# Reading a nanobody interface on ribosome-binding factor A

The surface covered by this nanobody had three parts: a helical face near the target's N-terminus, the edge of a β-strand, and a helix near the C-terminus. The target was ribosome-binding factor A from Bacteroidota.

Target sequence: MESRRQQKVASLLKDSMATYFMKKHGDFLGNRVLVSILSVSVTPDMGFARFYVSFLPDKEKQAMVDALNANVRKIRADIAKDLRHALRVIPVIEFYLDDSIAHASHMEELFKKLREEGEL

Starting nanobody: DVQLVESGGGLVQAGGSLGLSCAASGTISNYLMVGWYRQAPGKQREMVATSIEGRPPIYADSAKGRFTISRDNAKNTVYLQMNSLKPEDTAVYYCNYLTLYSIVLLLFYWGQGTQVTVSS

Predicted starting complex, target first:
Amino acid sequence: MESRRQQKVASLLKDSMATYFMKKHGDFLGNRVLVSILSVSVTPDMGFARFYVSFLPDKEKQAMVDALNANVRKIRADIAKDLRHALRVIPVIEFYLDDSIAHASHMEELFKKLREEGEL
Amino acid sequence: DVQLVESGGGLVQAGGSLGLSCAASGTISNYLMVGWYRQAPGKQREMVATSIEGRPPIYADSAKGRFTISRDNAKNTVYLQMNSLKPEDTAVYYCNYLTLYSIVLLLFYWGQGTQVTVSS
Repeated sequence: MESRRQQKVASLLKDSMATYFMKKHGDFLGNRVLVSILSVSVTPDMGFARFYVSFLPDKEKQAMVDALNANVRKIRADIAKDLRHALRVIPVIEFYLDDSIAHASHMEELFKKLREEGEL
Repeated sequence: DVQLVESGGGLVQAGGSLGLSCAASGTISNYLMVGWYRQAPGKQREMVATSIEGRPPIYADSAKGRFTISRDNAKNTVYLQMNSLKPEDTAVYYCNYLTLYSIVLLLFYWGQGTQVTVSS
């Protein structure tokens, strides 16, 4: 059960990360990979913020999450600039794979739709 | 900042009906998929019903024929009508919105959940 403050920090980080990826996604992952941010959690001591992500196609999923973590110091530094007025200390950021829903039928139907419409 | 608020949960006897709603507030744009998940104590969160723009609704096998998802885009609200409820439907029900933030990024948004308890 996360505290109110943990939830607020997670929300701020998620929003900032989404904006960052919109601008910088090609630097880390290439144009043909769709990333999902499923959730963000912050540890009770506010030391870590854990981003749970999945990828499509997922063939190279471990390499892709490793690429995000290899660049995480830069990502955190850039996010810290965005959040300096809202947070005094930015948690250490970590990326984890979460493919618990990546192959679910409803996600496959969504991906089929996106391909048919030329969004992927 | 996006906030999802579920309502309509409660205690109901087996065979009864219950309607859930989920209102989105804050800035959310270009959402592709809305749905309902549930989580019983000690179990993983599972999809119950999903509405994908331009596609027929998708239901878990346990929900087919009993549950109906619908949405009111003008009110930014998604609904789950649950009929013929069984004790095994007891869970916290979460709404979920999924947006295509960019051509390479999906964001999942989750509500705080509403408790549904079905007594025998």

Residues are numbered sequentially along each chain, not by an antibody scheme. In the starting model, the binder's CDR3 paired backbone to backbone with target V35 and I37, while its side chains reached target A18, F21 and M22. CDR1, CDR2 and part of the framework lay against the target helix bearing H106, M107 and L110.

Nothing was measured in the laboratory: every structure and every effect came from computational prediction. Each mutant was built on the current lead, the best design up to that point, and compared with it. All mutations were in the binder.

## 1. L107→W/F108→W

The predicted call on L107→W/F108→W was a large loss of binding. In CDR3, L107 had rested on target A18 and I37. F108 had made backbone hydrogen bonds to target K14 and I37 and lain against S36, L38, I101 and M107. The mutant could not be placed reliably. Adjacent tryptophans may have crowded the strand pairing, though either alone might have been responsible.

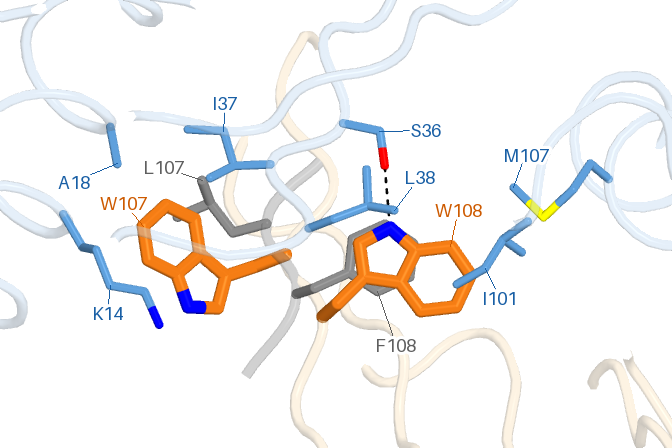
L107→W/F108→W near target K14, A18, I37 and M107, with old side chains gray, new ones orange and target residues blue. Dashes in these pictures mark polar contacts in a single prediction; the discussion ignores those that don't recur across predictions.

## 2. E53→G/L98→F

Relative to the current lead, E53→G/L98→F made the predicted interaction much weaker. E53 in CDR2 had only grazed target K113, whereas L98 in CDR3 had sat against target M107 and L110. No dependable pose emerged. Phenylalanine keeps leucine's hydrophobicity but is larger and flatter, so it may have suited that helix less well.

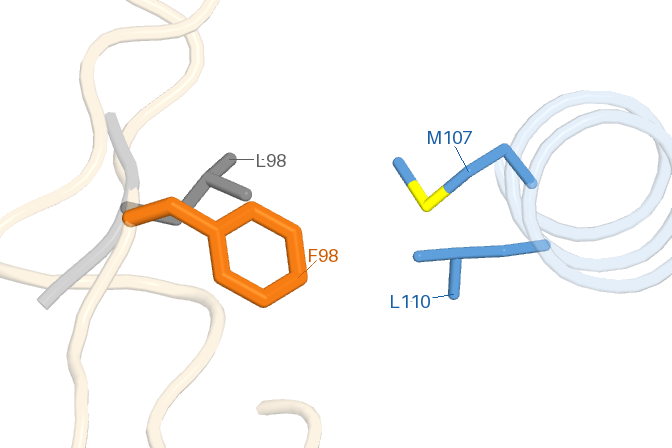
L98→F beside target M107 and L110.

## 3. V104→A/L105→I

With V104→A/L105→I, binding was expected to be comparable. A104 kept valine's backbone bond to target V35 and its contact with H25, and added L34. At binder position 105, leucine had touched target A18, F21, V35 and I37, while isoleucine touched F21 and M22. Binder D1 lost its hydrogen bond to target S11. This part of CDR3 apparently tolerated some repacking, but the starting design remained the lead.

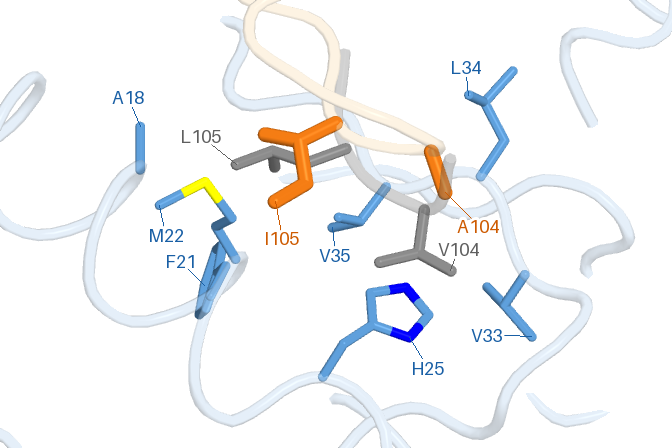
V104→A/L105→I among target A18, F21, M22, H25 and V35.

## 4. Y101→R/I103→P

Introducing Y101→R/I103→P into CDR3 left the predicted affinity about unchanged. Arginine kept tyrosine's contact with target M22 but lost A18 and the hydrogen bond to T19. Position 103 stayed peripheral. The pose shifted: binder Q44 reached target D99 and S100, while binder M33 and Y37 lost interactions with target H106. Gains and losses may have cancelled, and the pair was not kept.

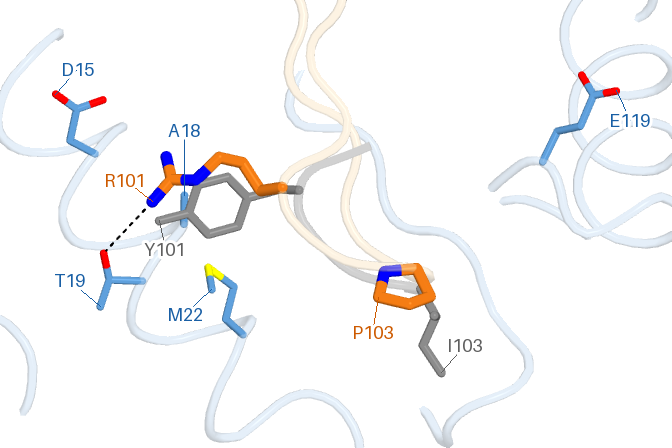
Y101→R/I103→P with target A18, T19, M22 and E119.

## 5. Y31→P/F108→D

The computed affinity of Y31→P/F108→D came out far behind the current lead, with no trustworthy pose. Y31 in CDR1 had made no lasting target contact, although proline could have distorted that loop. Aspartate put a charge where binder F108 had met target L38, I101 and M107, probably a costly exchange in such nonpolar surroundings.

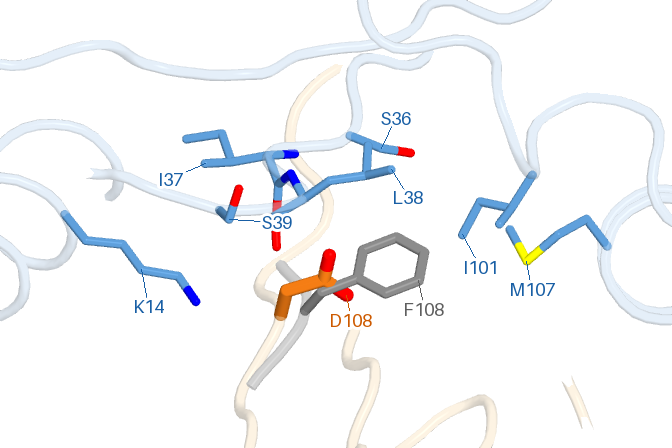
F108→D, laid onto the earlier design's pose, with target I37, L38, I101 and M107.

## 6. T50→L/E53→Y

For T50→L/E53→Y, the prediction was sharply reduced binding. Both mutations enlarged CDR2 side chains: T50 had lain against target H106, and E53 had brushed target K113. The model found no convincing arrangement. Limited room beside H106 was one possible reason, though the tyrosine could also have contributed.

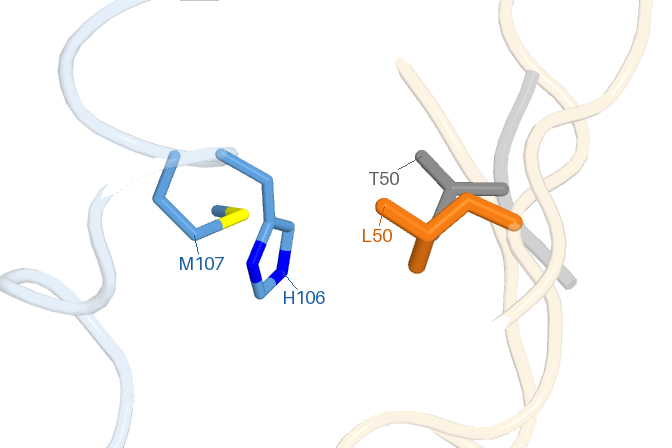
T50→L next to target H106 and M107.

## 7. Y101→H/F108→Y

Against the current lead, Y101→H/F108→Y gave a far weaker predicted interaction and no reliable placement. Histidine shortened the binder side chain that had covered target A18 and M22 and hydrogen-bonded to T19. Tyrosine added a hydroxyl to the ring lying against target L38, I101 and M107, where it may have lacked a partner.

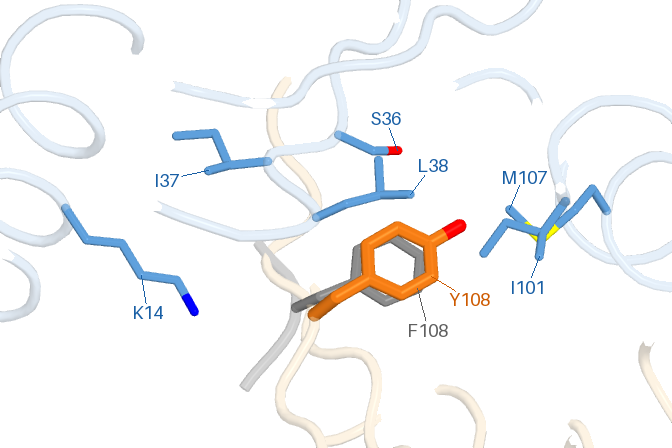
F108→Y among target S36, L38, I101 and M107.

## 8. L105→F/F108→L

Once L105→F/F108→L was made, binding was expected to be much poorer. The pair moved an aromatic ring along CDR3, away from target L38, I101 and M107 and into the space by target A18, F21, V35 and I37. The complex could not be modelled with confidence. The binder's composition was unchanged, which suggested that hydrophobic bulk had to be in the proper place.

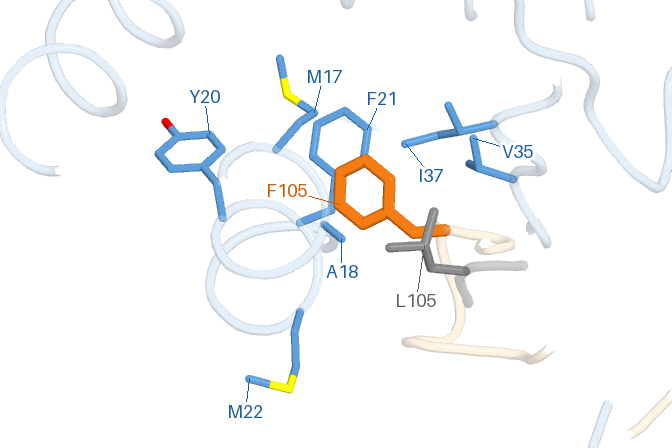
L105→F, laid onto the earlier design's pose, with target A18, F21, V35 and I37.

## 9. T50→A/L100→M

Introducing T50→A/L100→M had little effect on predicted affinity. Alanine still touched target H106, as threonine had. In CDR3, methionine settled against target L114, which leucine had only skimmed, while binder M33 lost contact with target M107 and L110. The smaller side chain at position 50 seemed acceptable, but the lead stayed as it was.

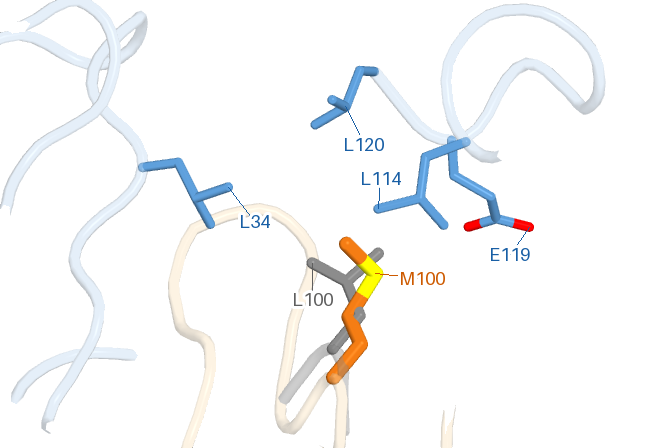
L100→M near target L34, L114, E119 and L120.

## 10. L98→F/I103→T

In predicted affinity, L98→F/I103→T fell far behind, and its pose was unresolved. Binder I103 had made only glancing contact with target L34, E119 and L120, so the polar threonine had little to disrupt. Suspicion fell more on phenylalanine replacing L98 against target M107 and L110, a mutation shared with mutant 2.

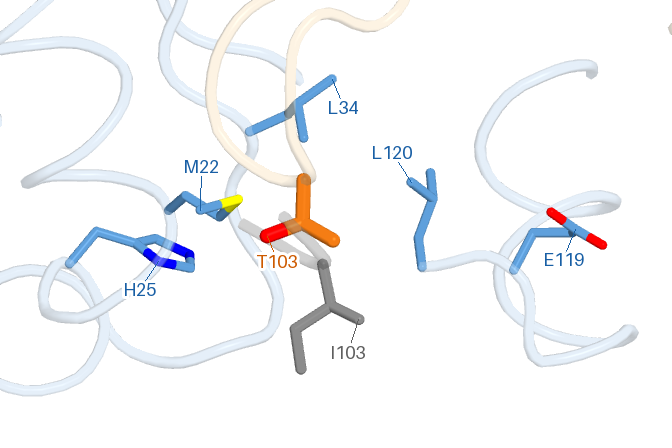
I103→T near target L34, E119 and L120.

## 11. V104→G/L105→V

The predicted call on V104→G/L105→V was enhanced binding. Glycine gave up the contact with target H25, kept the backbone bond to V35 and gained one to E119. Valine still met target A18, F21 and V35, though no longer I37. Binder I103 gained target L120, while binder M33 lost target L110 and binder L106 lost target F111.

Glycine's flexibility and valine's preference for strands may together have helped CDR3 settle along the target's strand. Neither was tested alone, and both passed into the new lead.

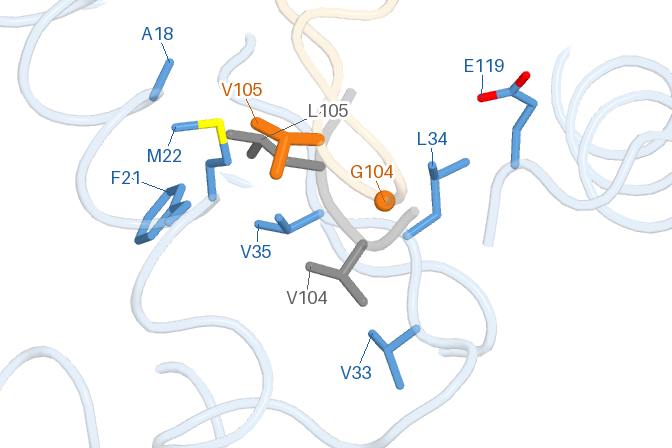
V104→G/L105→V with target A18, F21, V35 and E119.

## 12. I58→R/S102→T

Relative to the new lead, I58→R/S102→T made the predicted interaction weaker. In CDR2, isoleucine had touched target H106 and E109. Arginine kept H106, formed a salt bridge with E109 and hydrogen-bonded to target S105. In CDR3, threonine touched target M22 as serine had. Binder I52 lost target E109, and binder W110 gained target I101. These contacts did not readily explain the decline, although exposed salt bridges often repay little of their desolvation cost.

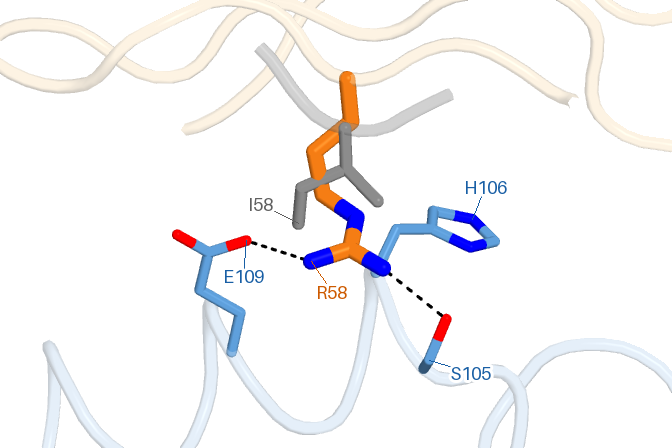
I58→R beside target S105, H106 and E109.

## 13. T50→R/Y101→A

With T50→R/Y101→A, binding was expected to be far poorer, and no credible pose was found. Arginine put a long, charged side chain where binder T50 had met target H106. Alanine removed the ring that had covered target A18, T19 and M22, along with its hydrogen bond to T19. Either crowding or lost packing could have accounted for the result.

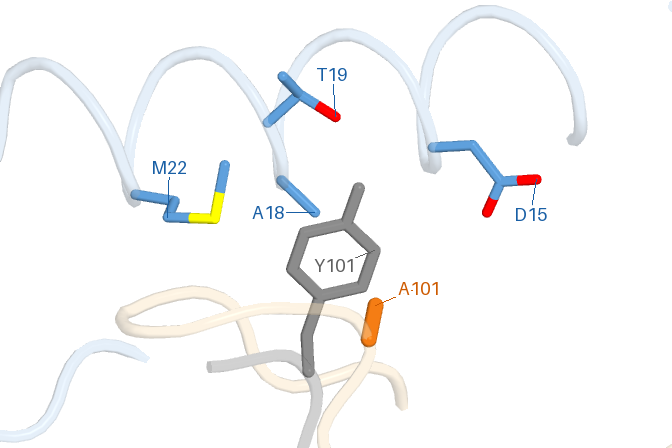
Y101→A, laid onto the earlier design's pose, with target A18, T19 and M22.

## 14. L98→F/L100→M

Introducing L98→F/L100→M greatly decreased the predicted affinity. F98 touched target M107 and L110 just as leucine had, M100 added target L114 to the existing contact with E119, and binder M33 regained target L110. The contacts alone did not account for the drop. Since L100→M had been tolerated in mutant 9, and every mutant carrying L98→F fared badly, the phenylalanine was the likelier cause.

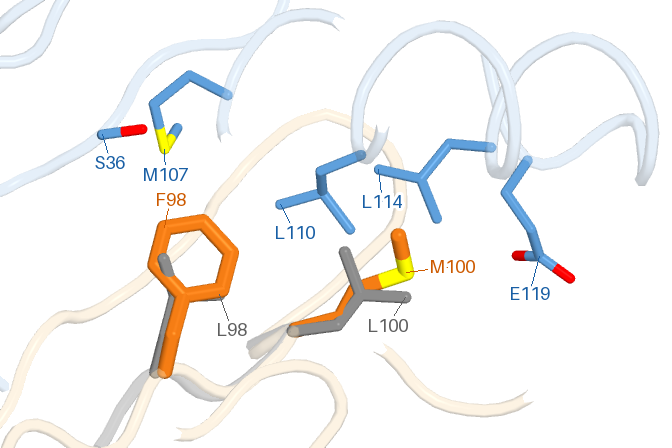
L98→F/L100→M with target M107, L110, L114 and E119.

## 15. E53→S/F108→W

The computed affinity of E53→S/F108→W came out ahead of the current lead. Tryptophan retained the backbone bonds to target K14 and I37 and the packing against L38, I101 and M107, while exchanging S36 for packing on I37. CDR2 loosened: position 53 lost its backbone bond to target K113, binder I52 lost target E109 and K113, and binder R55 lost its salt bridge to E109.

The broader ring may have filled its hydrophobic site better, although the serine's share was unknown. Both mutations were carried forward. The result also pointed to L107→W as the likelier problem in mutant 1.

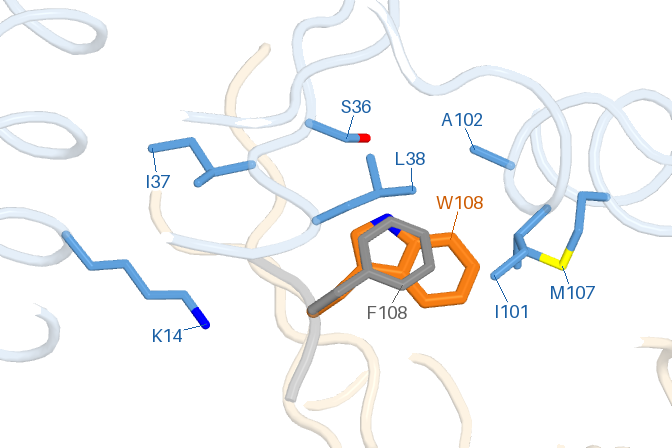
F108→W among target K14, I37, L38, I101 and M107.

## 16. I103→P/L107→W

For I103→P/L107→W, the prediction was a steep fall in binding, with no dependable pose. Binder I103 had rested on target L120, and binder L107 had fitted against target K14, A18 and I37. Proline had been tolerated in mutant 4, albeit on an earlier lead, so an oversized tryptophan seemed the more plausible explanation.

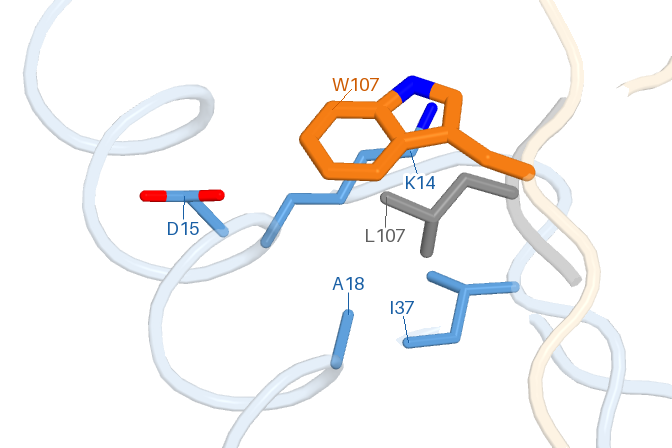
L107→W beside target K14, D15, A18 and I37.

## 17. Y101→K/L107→W

Compared with the current lead, Y101→K/L107→W made the modelled interaction much weaker and left the pose uncertain. Lysine replaced the ring lying over target A18, T19 and M22, while tryptophan replaced the leucine against target K14, A18 and I37. Both mutations thus bore on the same target helix, and their effects could not be separated.

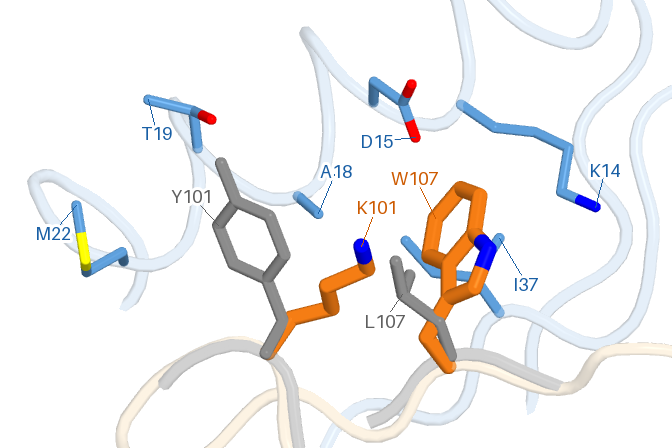
Y101→K/L107→W with target K14, A18, T19, M22 and I37.

## 18. I58→Y/L107→W

When I58→Y/L107→W was made, binding was expected to be far worse, and the binder could not be placed reliably. Its I58 had by then only brushed target H106, whereas L107 sat against target K14, A18 and I37. Tryptophan at position 107 had accompanied a large predicted loss with every partner mutation, suggesting too little room between the target's helix and strand.

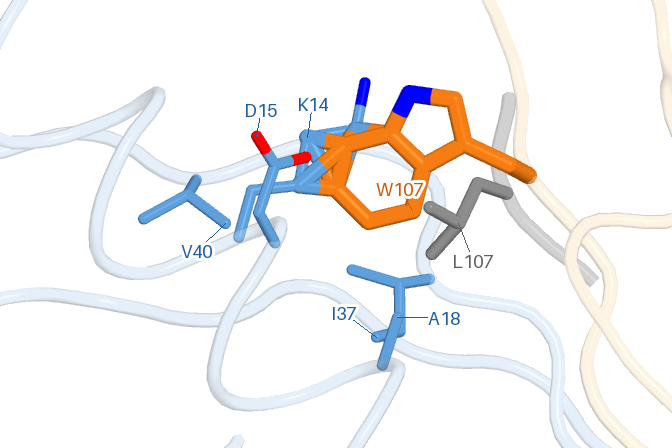
L107→W near target K14, A18, I37 and V40.

## The resulting design and what the target favored

The best design was mutant 15, which differed from the start by E53→S/V104→G/L105→V/F108→W. It was predicted to bind far better than the starting nanobody, although its modelled interface was only moderately confident.

Final sequence: DVQLVESGGGLVQAGGSLGLSCAASGTISNYLMVGWYRQAPGKQREMVATSISGRPPIYADSAKGRFTISRDNAKNTVYLQMNSLKPEDTAVYYCNYLTLYSIGVLLWYWGQGTQVTVSS

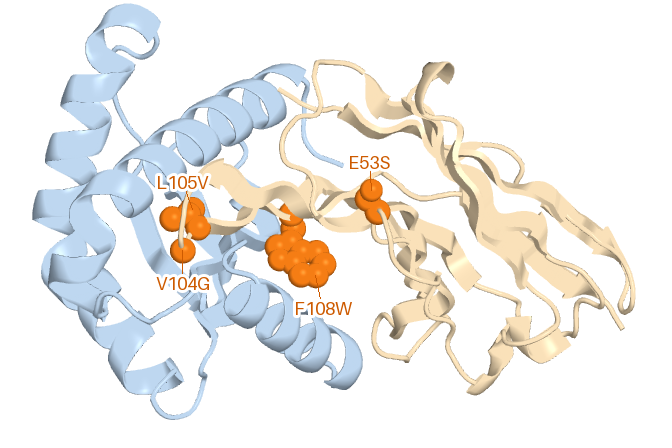
The final complex, with the target pale blue, the binder pale orange and side chains that differ from the start as orange spheres.

The predictions favored an interface carried by CDR3, with the backbone of binder G104, L106 and W108 paired to target V35 and I37. Along that stretch they preferred glycine at 104 together with a compact valine at 105, facing target A18 and F21. Leucine at 106, never varied, covered target L34, S36 and F111. Leucine suited 107, and a large, mostly nonpolar aromatic suited 108, against target L38, I101 and M107. Binder Y101 supplied packing and a hydrogen bond at target T19, and none of the mutants replacing it did better.

The predictions argued most consistently against tryptophan at binder position 107 and phenylalanine at 98. More tentatively, they disfavored long side chains at 50, phenylalanine at 105, and aspartate, tyrosine or leucine at 108. Every mutation came with a partner, so these remained inferences. Overall, the models favored closely fitted hydrophobic side chains along the paired strand over extra salt bridges from CDR2.